Editing a minibinder against a MaoC-like domain

A phenylalanine sits at the end of an accessible strand in the target, a MaoC-like domain-containing protein from Gammaproteobacteria. Nearby helices and loops complete the site.

Target: MKIKKMSDIKFGMELPLFIPDTSLSAAKEFAKIVGYSGGGRFENHSQARAQGLPGALLPGIMSMGYLTRVIHEWAPSGTIQHIDTIFRAPILADHKHIISAVVTDIDEENSVIVLDLSIKNLKAETRVFGTATISIPKF

Starting binder, 66 residues: GPKVDLSIPELESVTDEEMQALKENLRKAFKYGGVDVSNIELEVPVKFGKDTVTASVDFIPKSELQ

Modelled complex:
Amino acid sequence: MKIKKMSDIKFGMELPLFIPDTSLSAAKEFAKIVGYSGGGRFENHSQARAQGLPGALLPGIMSMGYLTRVIHEWAPSGTIQHIDTIFRAPILADHKHIISAVVTDIDEENSVIVLDLSIKNLKAETRVFGTATISIPKF
Amino acid sequence: GPKVDLSIPELESVTDEEMQALKENLRKAFKYGGVDVSNIELEVPVKFGKDTVTASVDFIPKSELQ
Repeated sequence: MKIKKMSDIKFGMELPLFIPDTSLSAAKEFAKIVGYSGGGRFENHSQARAQGLPGALLPGIMSMGYLTRVIHEWAPSGTIQHIDTIFRAPILADHKHIISAVVTDIDEENSVIVLDLSIKNLKAETRVFGTATISIPKF
Repeated sequence: GPKVDLSIPELESVTDEEMQALKENLRKAFKYGGVDVSNIELEVPVKFGKDTVTASVDFIPKSELQ
């Protein structure tokens, strides 16, 4: 369900689950866009493992972009004011992850809501927590 | 080493140069996510915990900076 105005929103409302593209090819493409070079960290599983990693990783700011996509697709008329992102563990490339979000605060007077977001792997291990403050049209 | 620092290169030493690079790359990441930030200034305070890294991003309309 897409949100258009404040009255569409209830405390505890859950956003649709989102499965971001966390493929190695997507990570490699994004790393190229932002000019990252990390000895294979974002490009090659074997080279990442040679560096002591469990495999190639998704760039952390790429996951922040996916958090904003979840918000924008849910509330296209909304305006993001703030995002806090807590990186607890890396997102492994070529591993499926699920982004979930829930409305944790509604400020009716200021037409602002707060979301808690998380990125979890299939073992339900939280890799990234997010908290977003969003301005939503009153009408 | 710190597990989360390997995924955000600009946060590995957090110099003024790396902070400016981070802001520019965050603009690209948000655009990749489909969010138009052309009229937005970003402020990005970062906090390092023992086992975590916290990046706070303020989206400030450029009209409010004048």

The binder pairs its second strand with target Gln81 through Phe87, rests its helix against the target's helices, and brings its N-terminal loop alongside. Each step edits the incumbent, the best binder so far. All structures and outcomes are computed predictions, unconfirmed by experiment.

Problem 1. What does T52R do in the loop before the binder's second strand?

Solution. It ranks about level with the incumbent, which stays. Binder Thr52 touches target Ile86 and Arg88, whereas arginine finds no lasting partner, so that packing seems dispensable.

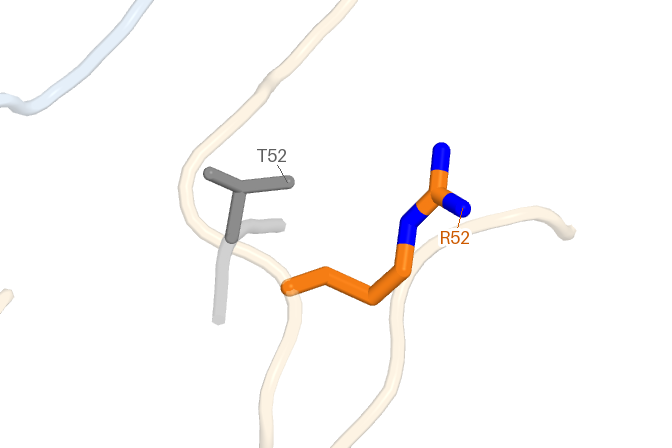
T52R, with the old binder overlaid on the new pose, has the old side chain gray and the new orange; target residues, blue in close-ups, are too distant to appear. These views use one predicted model apiece and draw its polar contacts as dashes; the text counts only contacts that most of the models share.

Problem 2. How do the loop edits V35N and D51A fare?

Solution. The pair scores far below the incumbent and is dropped. Binder Val35 rests against target Thr68 and His72, while binder Asp51 only grazes the site. The variant cannot be placed reliably. Losing a nonpolar contact may be responsible, but neither edit is isolated.

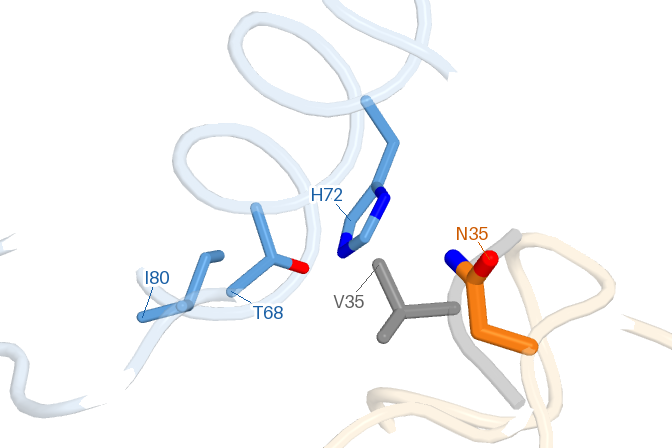
V35N beside target Thr68, His72 and Ile80.

Problem 3. What follows from E10W in the N-terminal loop and A29V in the helix?

Solution. The variant is expected to be a much weaker binder and is discarded. Binder position 10 engages nothing either way. Valine keeps alanine's contacts with target Phe30 and Ile61 and adds Gly65, but binder Lys28 and Tyr32 lose target Ile33 and Phe30, respectively. The branched side chain may unseat the helix.

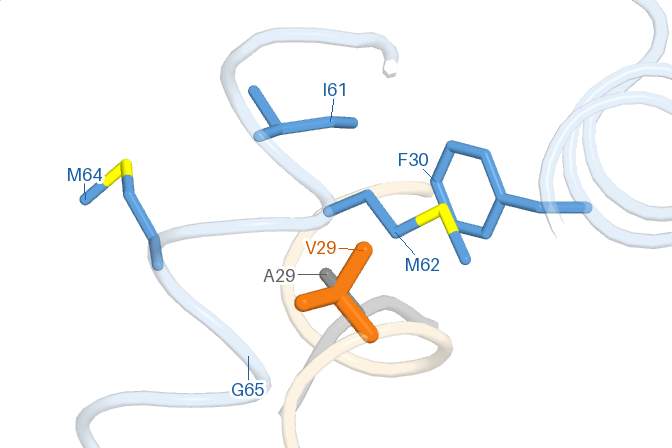
A29V among target Phe30, Ile61, Met62, Met64 and Gly65.

Problem 4. Does I8L, in the N-terminal loop, matter?

Solution. It ranks better and becomes the incumbent. Binder Ile8 touches target Gly60 and Phe87, whereas leucine makes no consistent contact, so the contacts leave the gain unexplained.

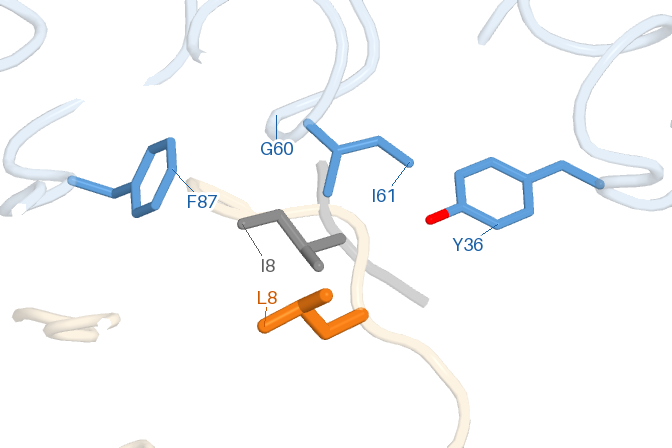
I8L near target Tyr36, Gly60, Ile61 and Phe87.

Problem 5. What about N25L in the helix with S56N in the second strand?

Solution. They are predicted to destabilize the complex greatly and are dropped. Binder Leu25 gives up asparagine's hydrogen bond to the target Val34 backbone and spreads onto target Tyr36 and Ile61. Binder Asn56 preserves serine's hydrogen bond to target Asp84. Extra bulk at either position could be the cost.

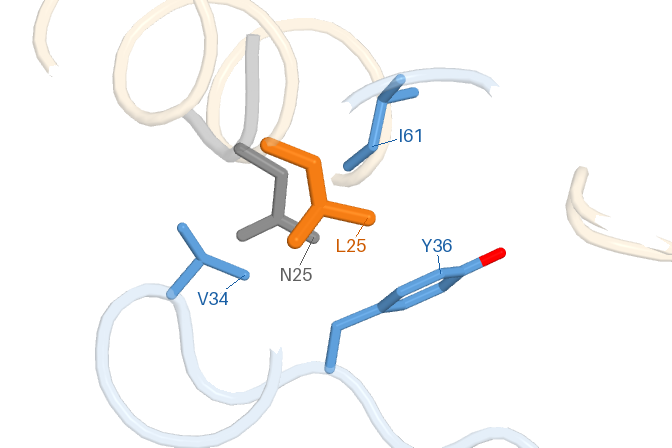
N25L with target Val34, Tyr36 and Ile61.

Problem 6. How do two charge reversals compare, K31E in the helix and K50E in a loop?

Solution. They underperform in silico and are not kept. Neither position engages the target before or after. Binder Asp5 even gains a salt bridge to target Arg41, so the contacts offer no explanation.

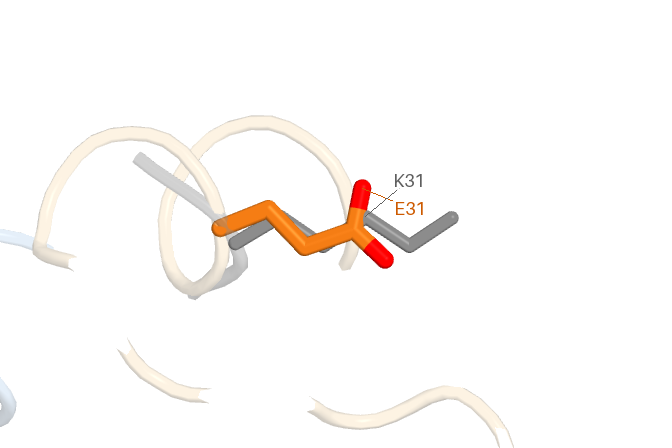
K31E, with no target residue near enough to draw.

Problem 7. And K3E in the N-terminal loop with K47E in the first strand?

Solution. This pair scores above the incumbent and is carried forward. Unlike the unengaged lysine, binder Glu3 lies against target Tyr36, hydrogen-bonds to the backbone of target Ser37 and Gly38, and forms a salt bridge with target Arg41, as does binder Asp5. Backbone amides and an arginine suit a carboxylate. Binder position 47 remains uninvolved, making K3E the likelier contributor, though it is not tested alone.

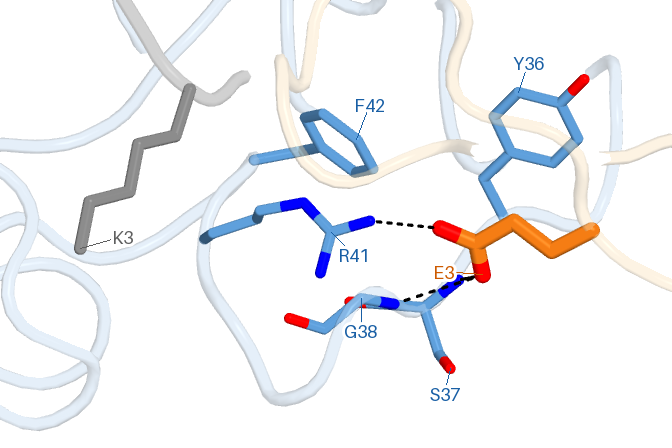
K3E by target Tyr36, Ser37, Gly38 and Arg41, with the old binder overlaid on the new pose.

Problem 8. What happens with D5E in that loop and L26K in the helix?

Solution. The variant ranks far worse, and the incumbent stands. Binder Asp5 meets target Arg41 and Phe42, and binder Leu26 covers target Ile61 and Met64. No dependable pose emerges after the edits. A charge on that hydrophobic patch is a plausible cause, although the longer acid may also fit poorly.

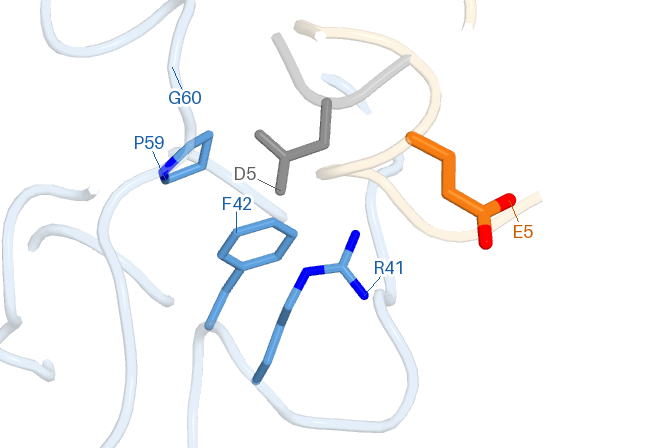
D5E near target Arg41, Phe42, Pro59 and Gly60, with the variant overlaid on the earlier pose.

Problem 9. How does the N-terminal loop take S7L?

Solution. The edit underperforms badly in silico and is dropped. Binder Ser7 only brushes the target, while leucine presses on target Gly60 and Phe87. Binder Asp5 loses its salt bridge and binder Thr54 leaves target Ile86, suggesting that the larger residue displaces other contacts.

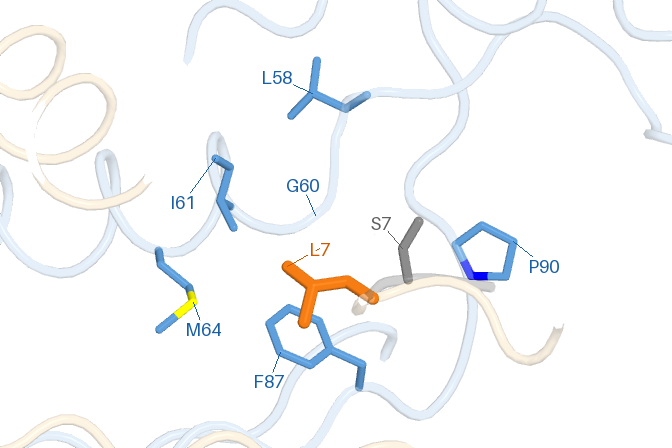
S7L among target Leu58, Gly60, Phe87 and Pro90.

Problem 10. What do V53L and F59L do in the second strand?

Solution. A much weaker binder is expected, so neither stays. Both positions keep their backbone pairing. Binder Leu53 adds packing against target Phe87, while binder Leu59 retains target Ile80 and Gln81 but loses Ile83. Crowding at the first position or lost aromatic reach at the second may be responsible.

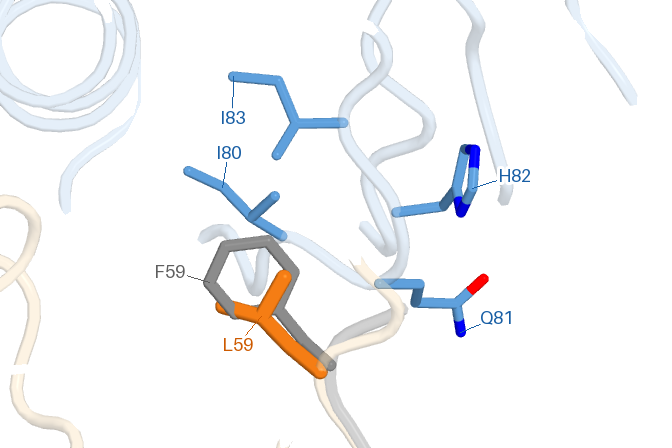
F59L alongside target Ile80, Gln81, His82 and Ile83.

Problem 11. How do E3S in the loop and F59G in the second strand rank?

Solution. They rank worse and are set aside. Binder Ser3 keeps target Tyr36 but loses glutamate's hydrogen bonds and salt bridge. Binder Gly59 sheds phenylalanine's packing, though backbone pairing extends to target Ile80. The added pairing apparently cannot offset the combined losses.

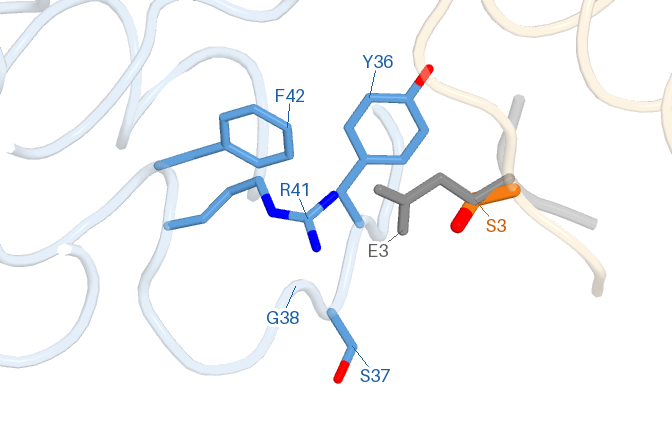
E3S facing target Tyr36, Ser37, Gly38 and Arg41.

Problem 12. What comes of N25A in the helix with P45E in the first strand?

Solution. The variant outperforms the incumbent in silico and replaces it. Binder Ala25 trades target Val34 for Tyr36, binder Ala55 gains target Met64, and binder position 45 remains unengaged. A smaller side chain may let the helix settle, although P45E could contribute. Alanine, like leucine, forfeits asparagine's hydrogen bond, so that loss alone is unlikely to explain step 5.

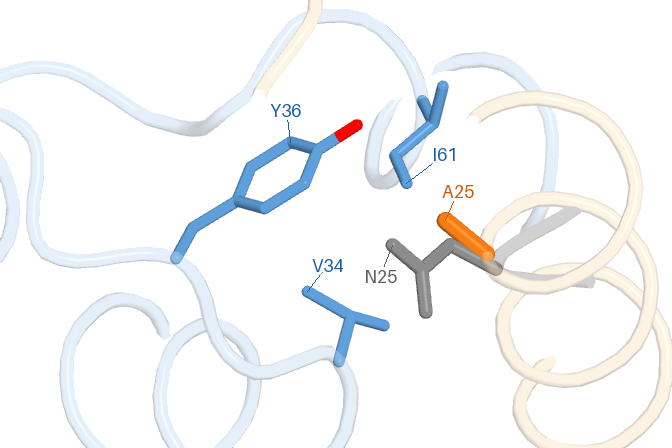
N25A next to target Val34, Tyr36 and Ile61.

Problem 13. What does I40T change in the first strand?

Solution. It scores about the same and is not adopted. Neither side chain has a lasting target contact, consistent with a position outside the interface.

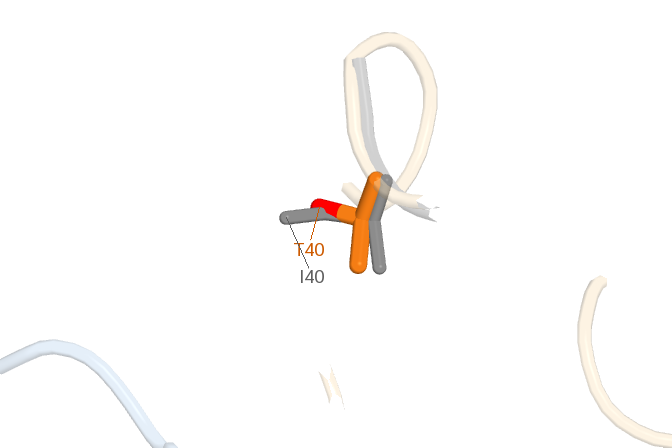
I40T, with no target residue within drawing distance.

Problem 14. Where do the loop edits D5W and T52D land?

Solution. They score below the incumbent, which remains. Binder Trp5 lies on target Phe87, abandoning aspartate's contacts with target Arg41, Phe42 and the Gly60 backbone. Binder Glu3 also loses target Tyr36 and Ser37, and binder Asp52 keeps only target Ile86. Since position 52 tolerates arginine, D5W is the likelier cause, though aspartate there may behave differently.

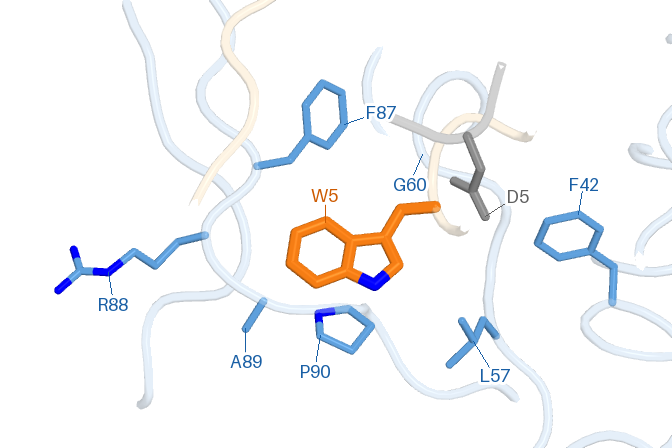
D5W near target Phe42, Gly60, Phe87 and Pro90.

Problem 15. What about V4I in the loop with A55I in the second strand?

Solution. The pair is predicted to destabilize the complex and is dropped. Binder position 4 exchanges a backbone hydrogen bond to target Tyr36 for packing on target Phe87, Arg88 and Ala89. Binder Ile55 keeps alanine's contacts and also reaches target Phe87. Binder Glu3 loses target Tyr36 and Ser37, so added bulk may shift the loop.

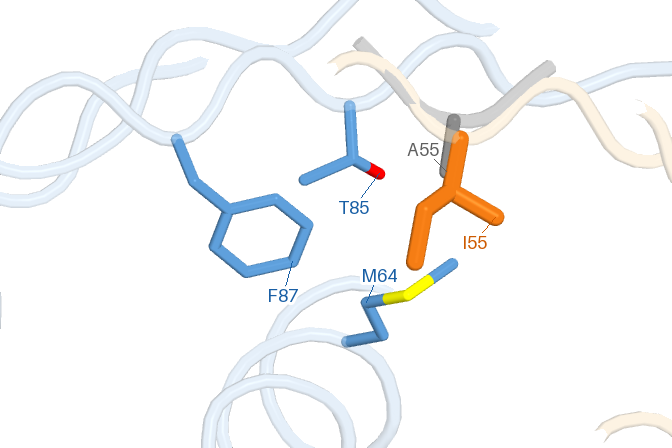
A55I against target Met64, Thr85 and Phe87.

Problem 16. How do A29E in the helix and D58G in the second strand fare?

Solution. They rank far worse and are discarded. Binder Glu29 extends beyond alanine's contacts to target Met62 and Gly65, bringing charge into largely nonpolar surroundings. Binder Gly58 loses aspartate's hydrogen bond to target His82, and the N-terminal loop sheds polar contacts. Either edit could account for the fall.

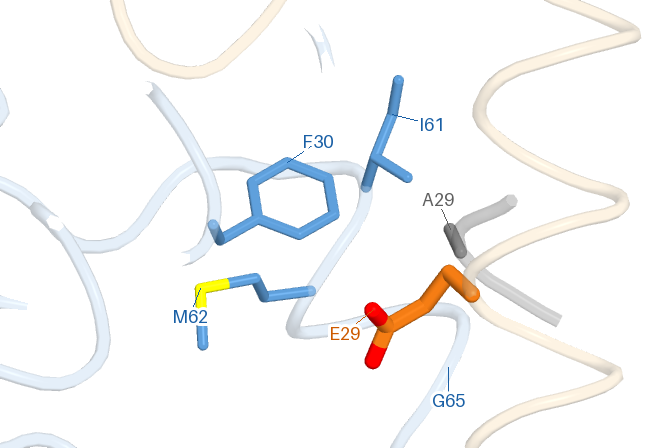
A29E amid target Phe30, Ile61, Met62 and Gly65.

The best design comes from step 12. It carries K3E, I8L, N25A, P45E and K47E, ranks far better than the start, and has a confidently predicted interface.

Final binder: GPEVDLSLPELESVTDEEMQALKEALRKAFKYGGVDVSNIELEVEVEFGKDTVTASVDFIPKSELQ

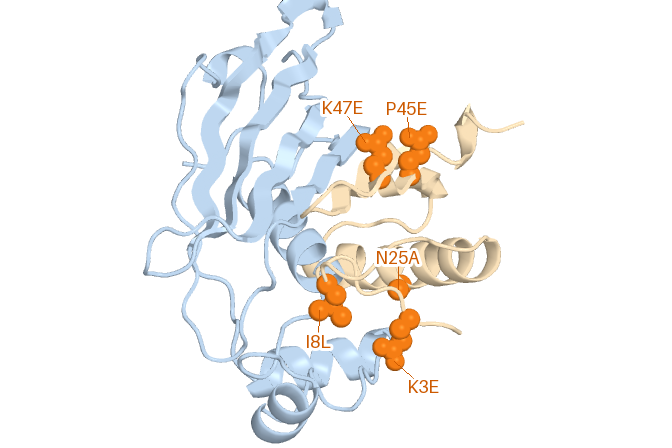
The final complex, with the target pale blue, the binder pale orange and side chains that differ from the start as orange spheres.

The predictions favor acids at binder positions 3 and 5. In the final model, binder Glu3 hydrogen-bonds to target Ser37 and Gly38, while binder Asp5 holds the salt bridge to target Arg41. They also favor a binder helix with small residues at 25 and 29, nonpolar Leu26 on target Ile61 and Met64, and nonpolar Val35 just beyond it. Binder Phe30 and Tyr32, never edited, add aromatic packing. Binder residues 53 to 59 pair with the target strand, with binder Asp58 meeting target His82 and binder Phe59 reaching target Ile83.

The predictions disfavor leucine at binder position 7 and, with the uncertainty of paired edits, charge at 26 or 29, extra bulk at 4, 25, 29, 53 or 55, and a smaller residue at 59. Every variant that adds side-chain bulk against target Phe87 ranks worse, so new packing there deserves a check for what it displaces.